Q: The target is the bacterial tRNA pseudouridine32 synthase/23S rRNA pseudouridine746 synthase: MSVNNSSITIEVINNNTDFVVIDKPEGVNFHDETDLGQGLFNQVKQQLNLEVLYPVHRLDKMTSGLIIFAKTLACAQWFQQQFEQHTIEKYYLALSDQKPVKKQGLIKGDMVKSRRGMWKLTRSQNNPAITQFFSYTLASKTRLFILKPHTGKTHQIRVALNSIGAPIIGDSYYHSNERSDRGYLHAYAIRFSYCGQRYHFMSSPQSGELFTQQALVQLLMDMGKPWALNWPKIRTRP

The starting nanobody, numbered sequentially like the target, is: EVQLVESGGGVVQPGGSLRLSCVASRISLSGSVMAWYRQTPGNQRDWLATISVIDMTDYADSVKGRFTVSRDNAKNTVYLQMNSLRPEDTALYYCRDVQRDYWGQGTLVTVSS

Computed backbone of the complex, before any changes:
Amino acid sequence: MSVNNSSITIEVINNNTDFVVIDKPEGVNFHDETDLGQGLFNQVKQQLNLEVLYPVHRLDKMTSGLIIFAKTLACAQWFQQQFEQHTIEKYYLALSDQKPVKKQGLIKGDMVKSRRGMWKLTRSQNNPAITQFFSYTLASKTRLFILKPHTGKTHQIRVALNSIGAPIIGDSYYHSNERSDRGYLHAYAIRFSYCGQRYHFMSSPQSGELFTQQALVQLLMDMGKPWALNWPKIRTRP
Amino acid sequence: EVQLVESGGGVVQPGGSLRLSCVASRISLSGSVMAWYRQTPGNQRDWLATISVIDMTDYADSVKGRFTVSRDNAKNTVYLQMNSLRPEDTALYYCRDVQRDYWGQGTLVTVSS
Repeated sequence: MSVNNSSITIEVINNNTDFVVIDKPEGVNFHDETDLGQGLFNQVKQQLNLEVLYPVHRLDKMTSGLIIFAKTLACAQWFQQQFEQHTIEKYYLALSDQKPVKKQGLIKGDMVKSRRGMWKLTRSQNNPAITQFFSYTLASKTRLFILKPHTGKTHQIRVALNSIGAPIIGDSYYHSNERSDRGYLHAYAIRFSYCGQRYHFMSSPQSGELFTQQALVQLLMDMGKPWALNWPKIRTRP
Repeated sequence: EVQLVESGGGVVQPGGSLRLSCVASRISLSGSVMAWYRQTPGNQRDWLATISVIDMTDYADSVKGRFTVSRDNAKNTVYLQMNSLRPEDTALYYCRDVQRDYWGQGTLVTVSS
């Protein structure tokens, strides 16, 4: 039985006066799950000795990688507007062990609740989740997806990949048939402009047997910067 | 001193609904990250829902789709709307200022047939 001491050292990618960017470990909830444990939010506050910290977006418990916290209210409000206007570029890595119905393109549709906290994609387009992707064969039975969501809905990437027959390895909601050492979804890169300055951050996955294998490391090096891929133009308005 | 006062608890049948309120004093909710927790006897307090200063919300899997957190800054109040209540939702419900780690005294919710 684990003790109620859940302190971990969070990797800080950038820390300035207005915001901090960290690399979230897989399996860490954003919020304190109990009054005895500490979620990511409070761990960042403690590690950086901050009196206030403002969440501006979130990652699922299983998702590792880049997440931004604002340090001032004005910065939090600015990020809120940018996420609402879809001006922040986000790039994710995911692994699946099933053949998708398509290997690149656009996945777009409204998301509705399903059973037990799950979501599914529908054909309606009233307020659609919008995800672009490329994919690469990594090894026998393993495919790497590089995904560019244009919206930020609950479980969006997990549902998008499930909808094309390629659920994420280790996703207990959508891919539950095999044991895995983690969920294979990682927030890989983020780009935005803030106060006249252009920022970009990248963080490679640091855990998971499949994410740390040499073949994946080499593929990411060969791919280069995800924003430099030939992403087709799309319409992001519903 | 920050004061958080929960209200709206009571006895309800399974499948019923309740709305809890948490009124904050000596702080403005516009600058606070607020959360709801619940506790059964002999156990730690379990997280249920959080609402950020920009109204970003998140929920525990056990309540997702049944509970909704919201905020009214003009009334300096945070709400927890609880629908489709089950006997296992019986607990003492707390609101928390996550920024300052301050807790209310709790309000009791009993779900019984």

A: All structures and outcomes here are computed predictions, untested by experiment.

Q: What does G to R at position 31, in the binder's CDR1, do?

A: The predicted effect is strongly negative. Glycine only grazes the target's Y54, and with arginine the model finds no reliable binding pose. A long, charged side chain may not fit where there was none. The starting design remains the current lead.

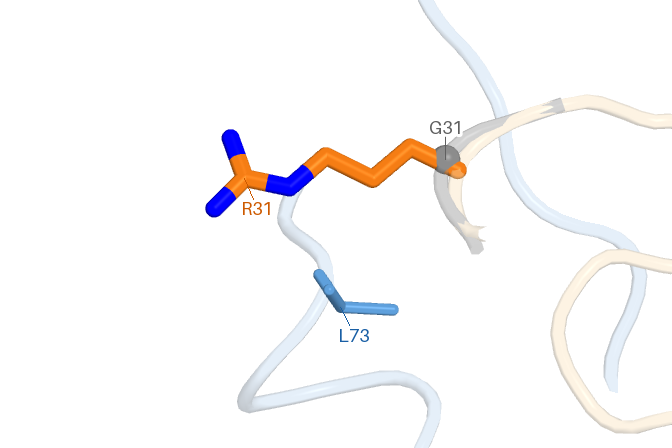
G to R at position 31, overlaid on the earlier pose near target L73, with the old side chain gray, the new one orange and target residues blue. Throughout, dashed lines are the polar contacts of just the one model drawn; only those that persist from model to model count as bonds in the text.

Q: And M to Q at position 56, in CDR2?

A: This mutant is expected to be a much weaker binder. Methionine lies against the target's P55, V56 and H57, whereas glutamine leaves the docking uncertain. The two are similar in length, so a polar amide probably suits this largely nonpolar patch poorly.

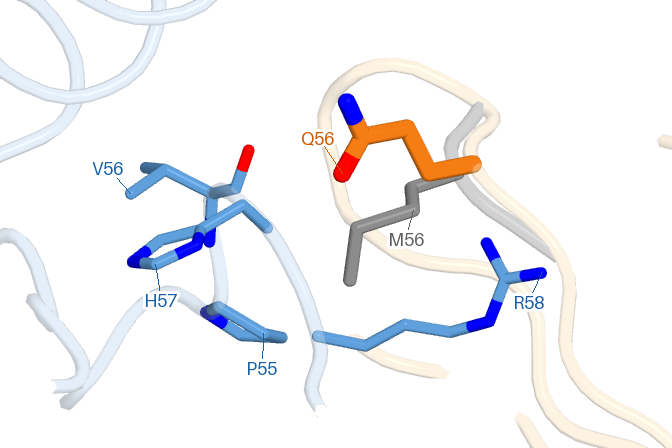
M to Q at position 56, overlaid on the earlier pose, with target P55, V56, H57 and R58.

Q: How about Q to N at position 99, in CDR3?

A: A weaker binder is expected. Glutamine hydrogen-bonds to the target's K45 through both backbone and side chain, and also reaches the backbone of target L53. Asparagine yields no dependable pose, perhaps because its amide, one carbon shorter, cannot reach those partners.

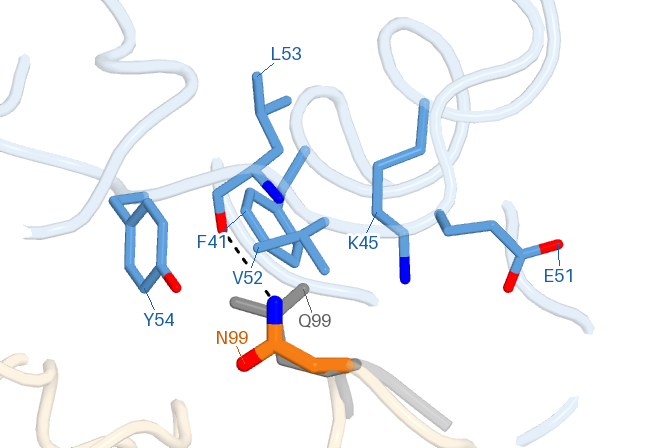
Q to N at position 99, with target F41, K45 and E51 through Y54.

Q: What happens with R to T at position 96, also in CDR3?

A: The effect is predicted to be sharply negative. Arginine forms a salt bridge with the target's D32. Threonine has neither the charge nor the reach for that, which may be why the model cannot place this mutant with confidence.

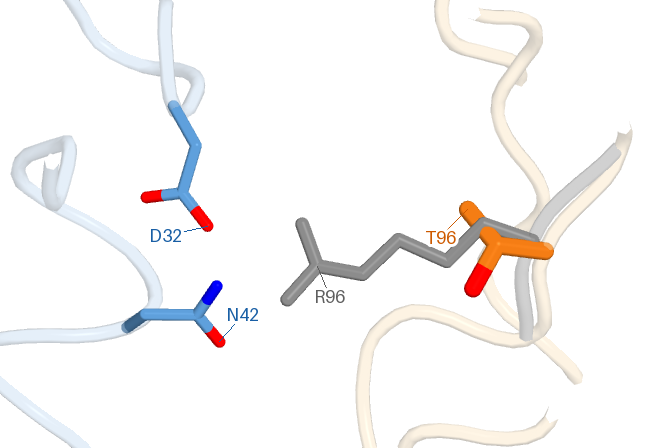
R to T at position 96, overlaid on the earlier pose, with target D32 and N42.

Q: What about S to Y at position 52, D to A at 58 and R to N at 96 together?

A: The combination is expected to be a far weaker binder, with no trustworthy pose. In the current lead, S52 just brushes target P55, D58 hydrogen-bonds to target H31 and pairs with target R58, and R96 pairs with target D32. Removing two salt bridges is a plausible cause, but the mutations cannot be judged separately.

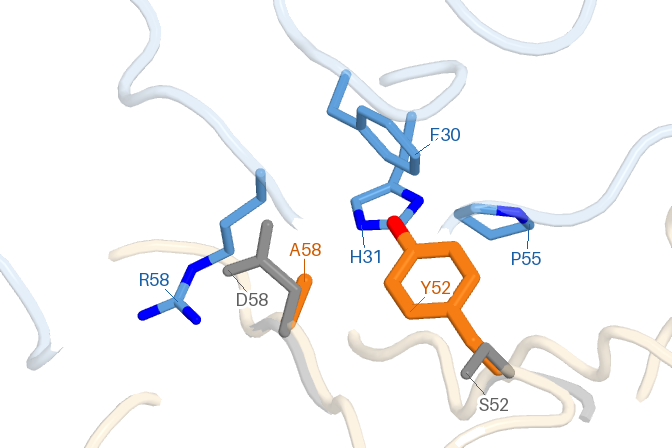
D to A at position 58 and S to Y at 52, overlaid on the earlier pose, with target F30, H31, P55 and R58.

Q: And D to Q at position 58, R to T at 96 and Q to W at 99?

A: The predicted effect is heavily negative, and the docking is again unresolved. The same two charges disappear, along with the binder's amide at 99. Threonine at 96 is already very damaging alone, so this says little about the other two mutations.

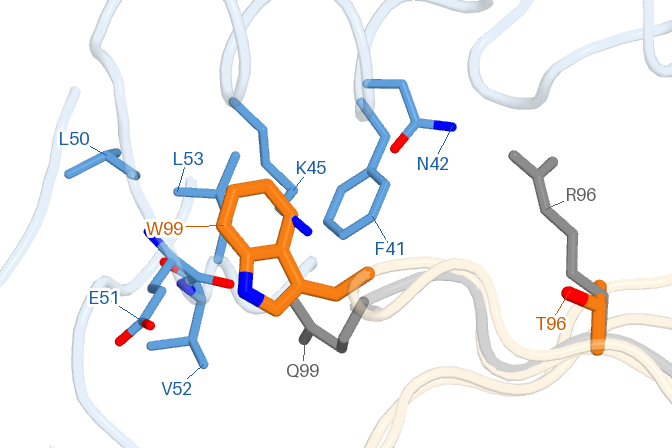
Q to W at position 99 and R to T at 96, overlaid on the earlier pose, with target F41, N42, K45 and L50 through L53.

Q: What comes of V to E at position 98, in CDR3?

A: This is expected to be a stronger binder, and it becomes the current lead. Valine rests on the target's F41, while glutamate instead makes a backbone hydrogen bond to target K45, despite bringing its charge near the acidic target D32. The binder's Y37 and W103 gain contact with target L36, while Y37 leaves target D32 and T34, and binder V33 leaves target P55. The benefit may come from this wider resettling.

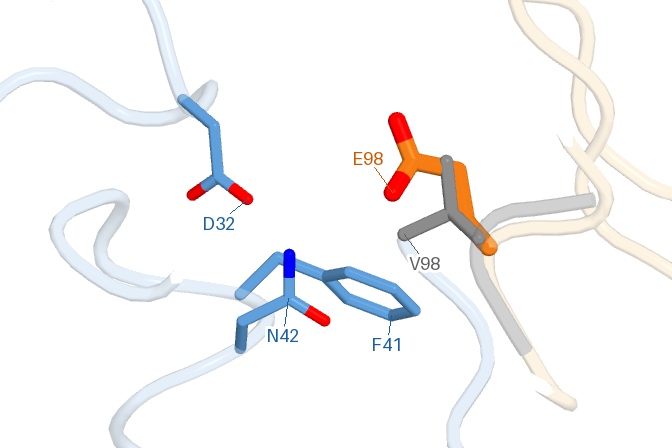
V to E at position 98, with target D32, F41 and N42.

Q: How does V to P at position 53, in CDR2, fare?

A: Its predicted effect is strongly positive, making this mutant the current lead. Both residues sit against the target's Y54 and L73, so the contacts do not explain the gain. Proline restricts the backbone and might steady the loop.

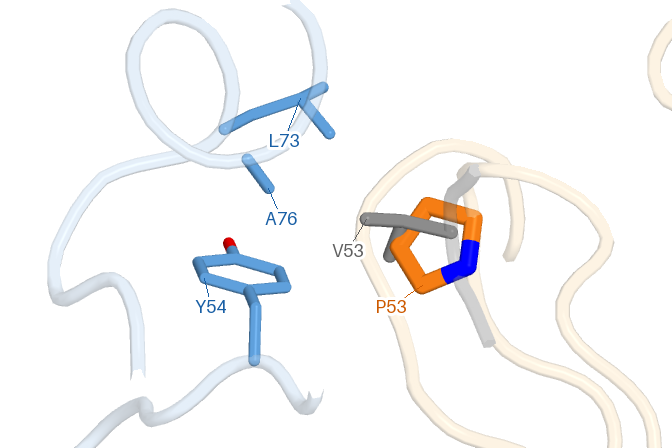
V to P at position 53, with target Y54, L73 and A76.

Q: What about S to H at position 52, P back to V at 53 and D to E at 55?

A: Together they are expected to give a stronger binder, which takes over as the current lead. Position 52 still touches target P55, and 53 still touches target Y54 and L73. Aspartate at 55 has no consistent partner, but glutamate leans on target Q80 and hydrogen-bonds to it through the backbone, though it lies near the like-charged target E84. The binder's I54 gives up its own bond to Q80 and its contact with target Q77, while binder E98 gains target F41. No single mutation can take the credit, but proline is evidently dispensable in this setting.

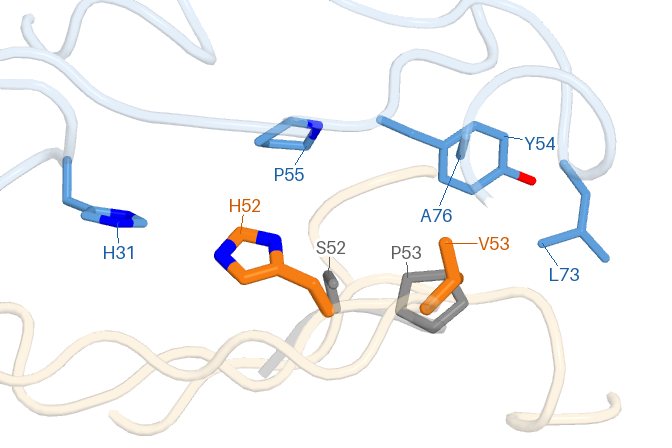
P to V at position 53 and S to H at 52, with target H31, Y54, P55, L73 and A76.

Q: And T to I at position 50, in CDR2?

A: A much weaker binder is expected. Threonine both nestles against the target's H31 and hydrogen-bonds to it. Isoleucine removes the hydroxyl and adds bulk, either of which could explain why no convincing pose emerges.

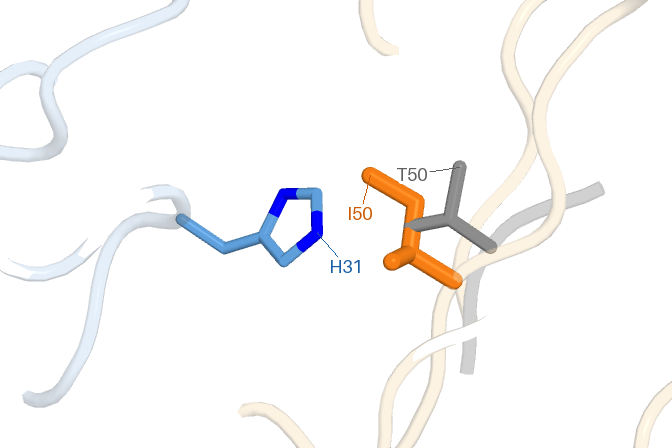
T to I at position 50, with target H31.

Q: What does Q to F at position 99 do?

A: The predicted effect is negative, and large. Phenylalanine lies against the target's V52, L53 and Y54, but glutamine's hydrogen bonds to target K45 and L53 vanish. The binder's G31 and E55 also lose hold of target Y54 and Q80, respectively. Alongside the asparagine result, this suggests the site needs a polar group at the right distance more than extra nonpolar surface.

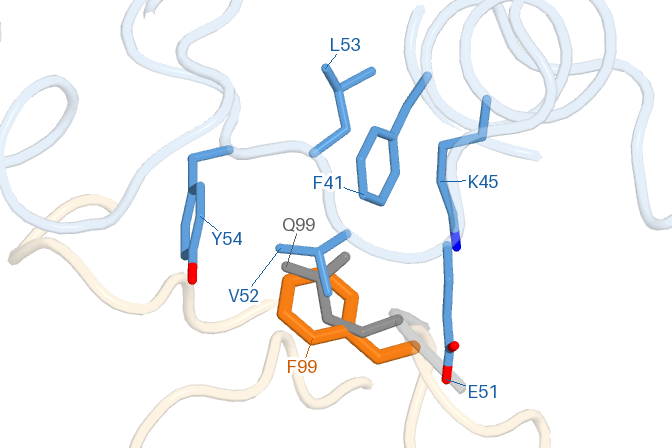
Q to F at position 99, with target F41, K45 and E51 through Y54.

Q: What if E goes back to V at position 98?

A: The reversal is expected to make a weaker binder. Valine keeps the contact with target F41 but loses the backbone bond to target K45. Among other shifts, the binder's Y37 moves from target L36 back to D32, and binder V33 leaves F41. Glutamate is thus favored in two backgrounds, possibly for how it positions the loop.

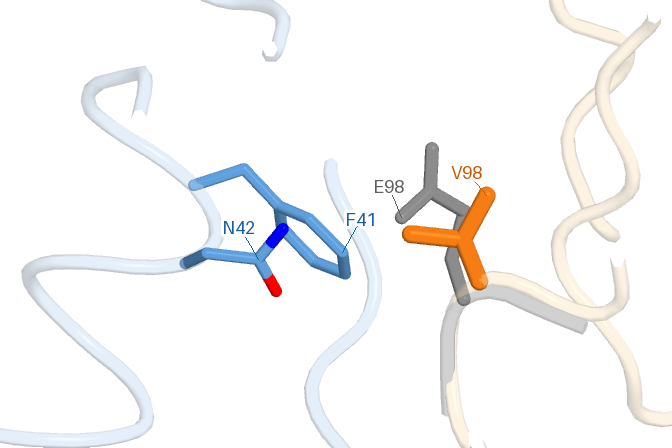
E to V at position 98, with target F41 and N42.

Q: How about E to N at position 55?

A: The predicted effect is about neutral, so the current lead stays. Asparagine keeps the backbone bond to target Q80, losing both the packing there and the like charge near target E84. The binder's W47 gains a backbone bond with target E33. These changes may offset one another, or the side chain may matter little.

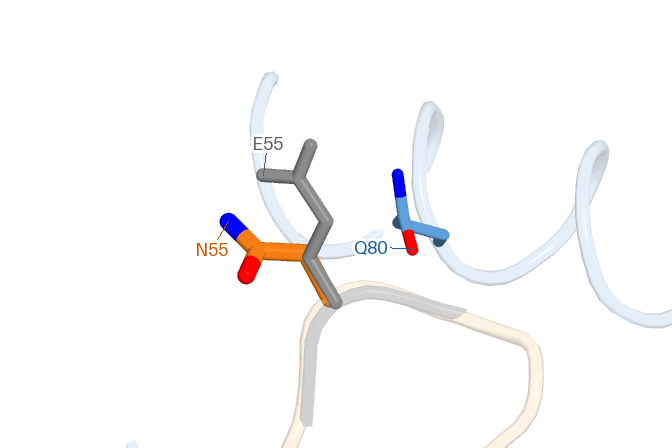
E to N at position 55, with target Q80.

Q: And T to S at position 50?

A: Serine is expected to give a weaker binder. It retains a hydroxyl, yet makes only glancing contact with the target's H31, without threonine's hydrogen bond. Threonine's methyl group probably supplies packing and helps aim the hydroxyl.

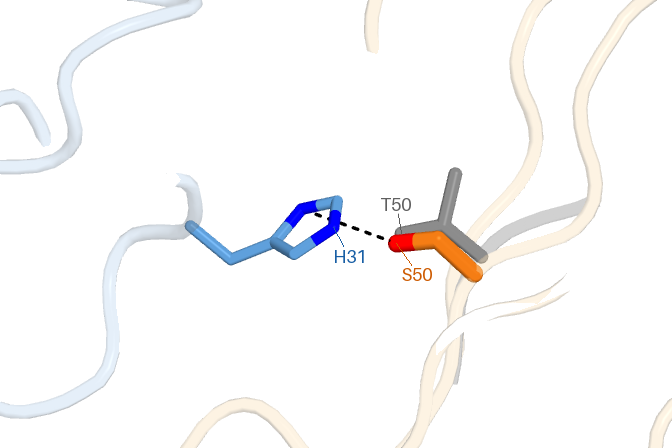
T to S at position 50, with target H31.

Q: What happens with R to Y at position 96?

A: Here the predicted effect is negative. The salt bridge to target D32 goes, and tyrosine finds no lasting partner. The binder's Q44 and Q99 lose hydrogen bonds to target D35 and K45, respectively, although binder W47 gains one to target E33. As with threonine, the missing positive charge is the likely cause.

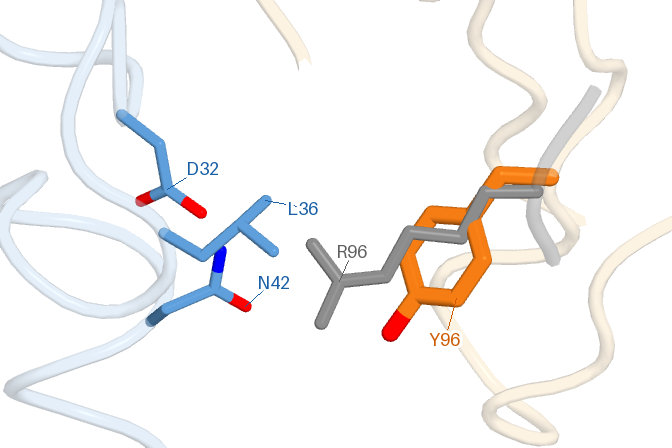
R to Y at position 96, with target D32, L36 and N42.

Q: What about V to I at position 33, in CDR1?

A: This mutant is expected to be a weaker binder. Isoleucine keeps valine's contact with target F41 and adds target Y54, but the binder's G31 loses its backbone bond to Y54, and binder E98 comes off F41. The extra carbon seems to crowd out its neighbors.

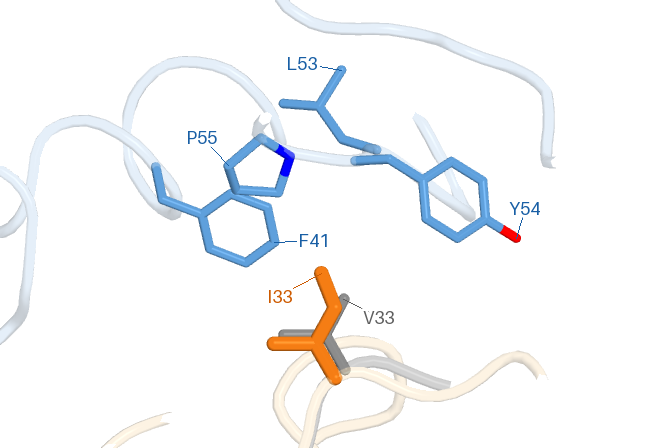
V to I at position 33, with target F41, L53, Y54 and P55.

Q: Which design comes out best overall?

A: The current lead, which differs from the start by S to H at position 52, D to E at 55 and V to E at 98. It is expected to be a much stronger binder than the start, with a confidently modelled interface.

Its sequence is: EVQLVESGGGVVQPGGSLRLSCVASRISLSGSVMAWYRQTPGNQRDWLATIHVIEMTDYADSVKGRFTVSRDNAKNTVYLQMNSLRPEDTALYYCRDEQRDYWGQGTLVTVSS

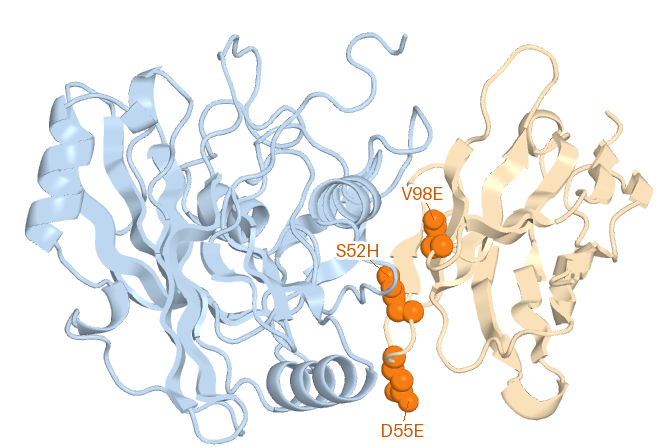
The final complex, with the target pale blue, the binder pale orange and side chains that differ from the start as orange spheres.

Q: What does this target want from a binder?

A: The predictions favor polar side chains of the right reach: arginine at binder position 96 for target D32, threonine at 50 for target H31, and glutamine at 99 by target K45 and L53. Glutamate is preferred to valine at 98. Aspartate at 58 pairs with target R58, though it is never changed alone.

They also favor nonpolar packing, with methionine at 56 on target P55 and V56, valine at 33 on target F41, and valine or proline at 53 on target Y54 and L73. Position 55 accepts glutamate or asparagine. The binder's unmutated I54 and framework residues Y37, Q44, W47, D61 and W103 round out the modelled interface.

The predictions argue against arginine at 31, extra bulk at 33, a polar amide at 56, losing the charge at 96, and shortening the side chains at 50 and 99 or making them hydrophobic.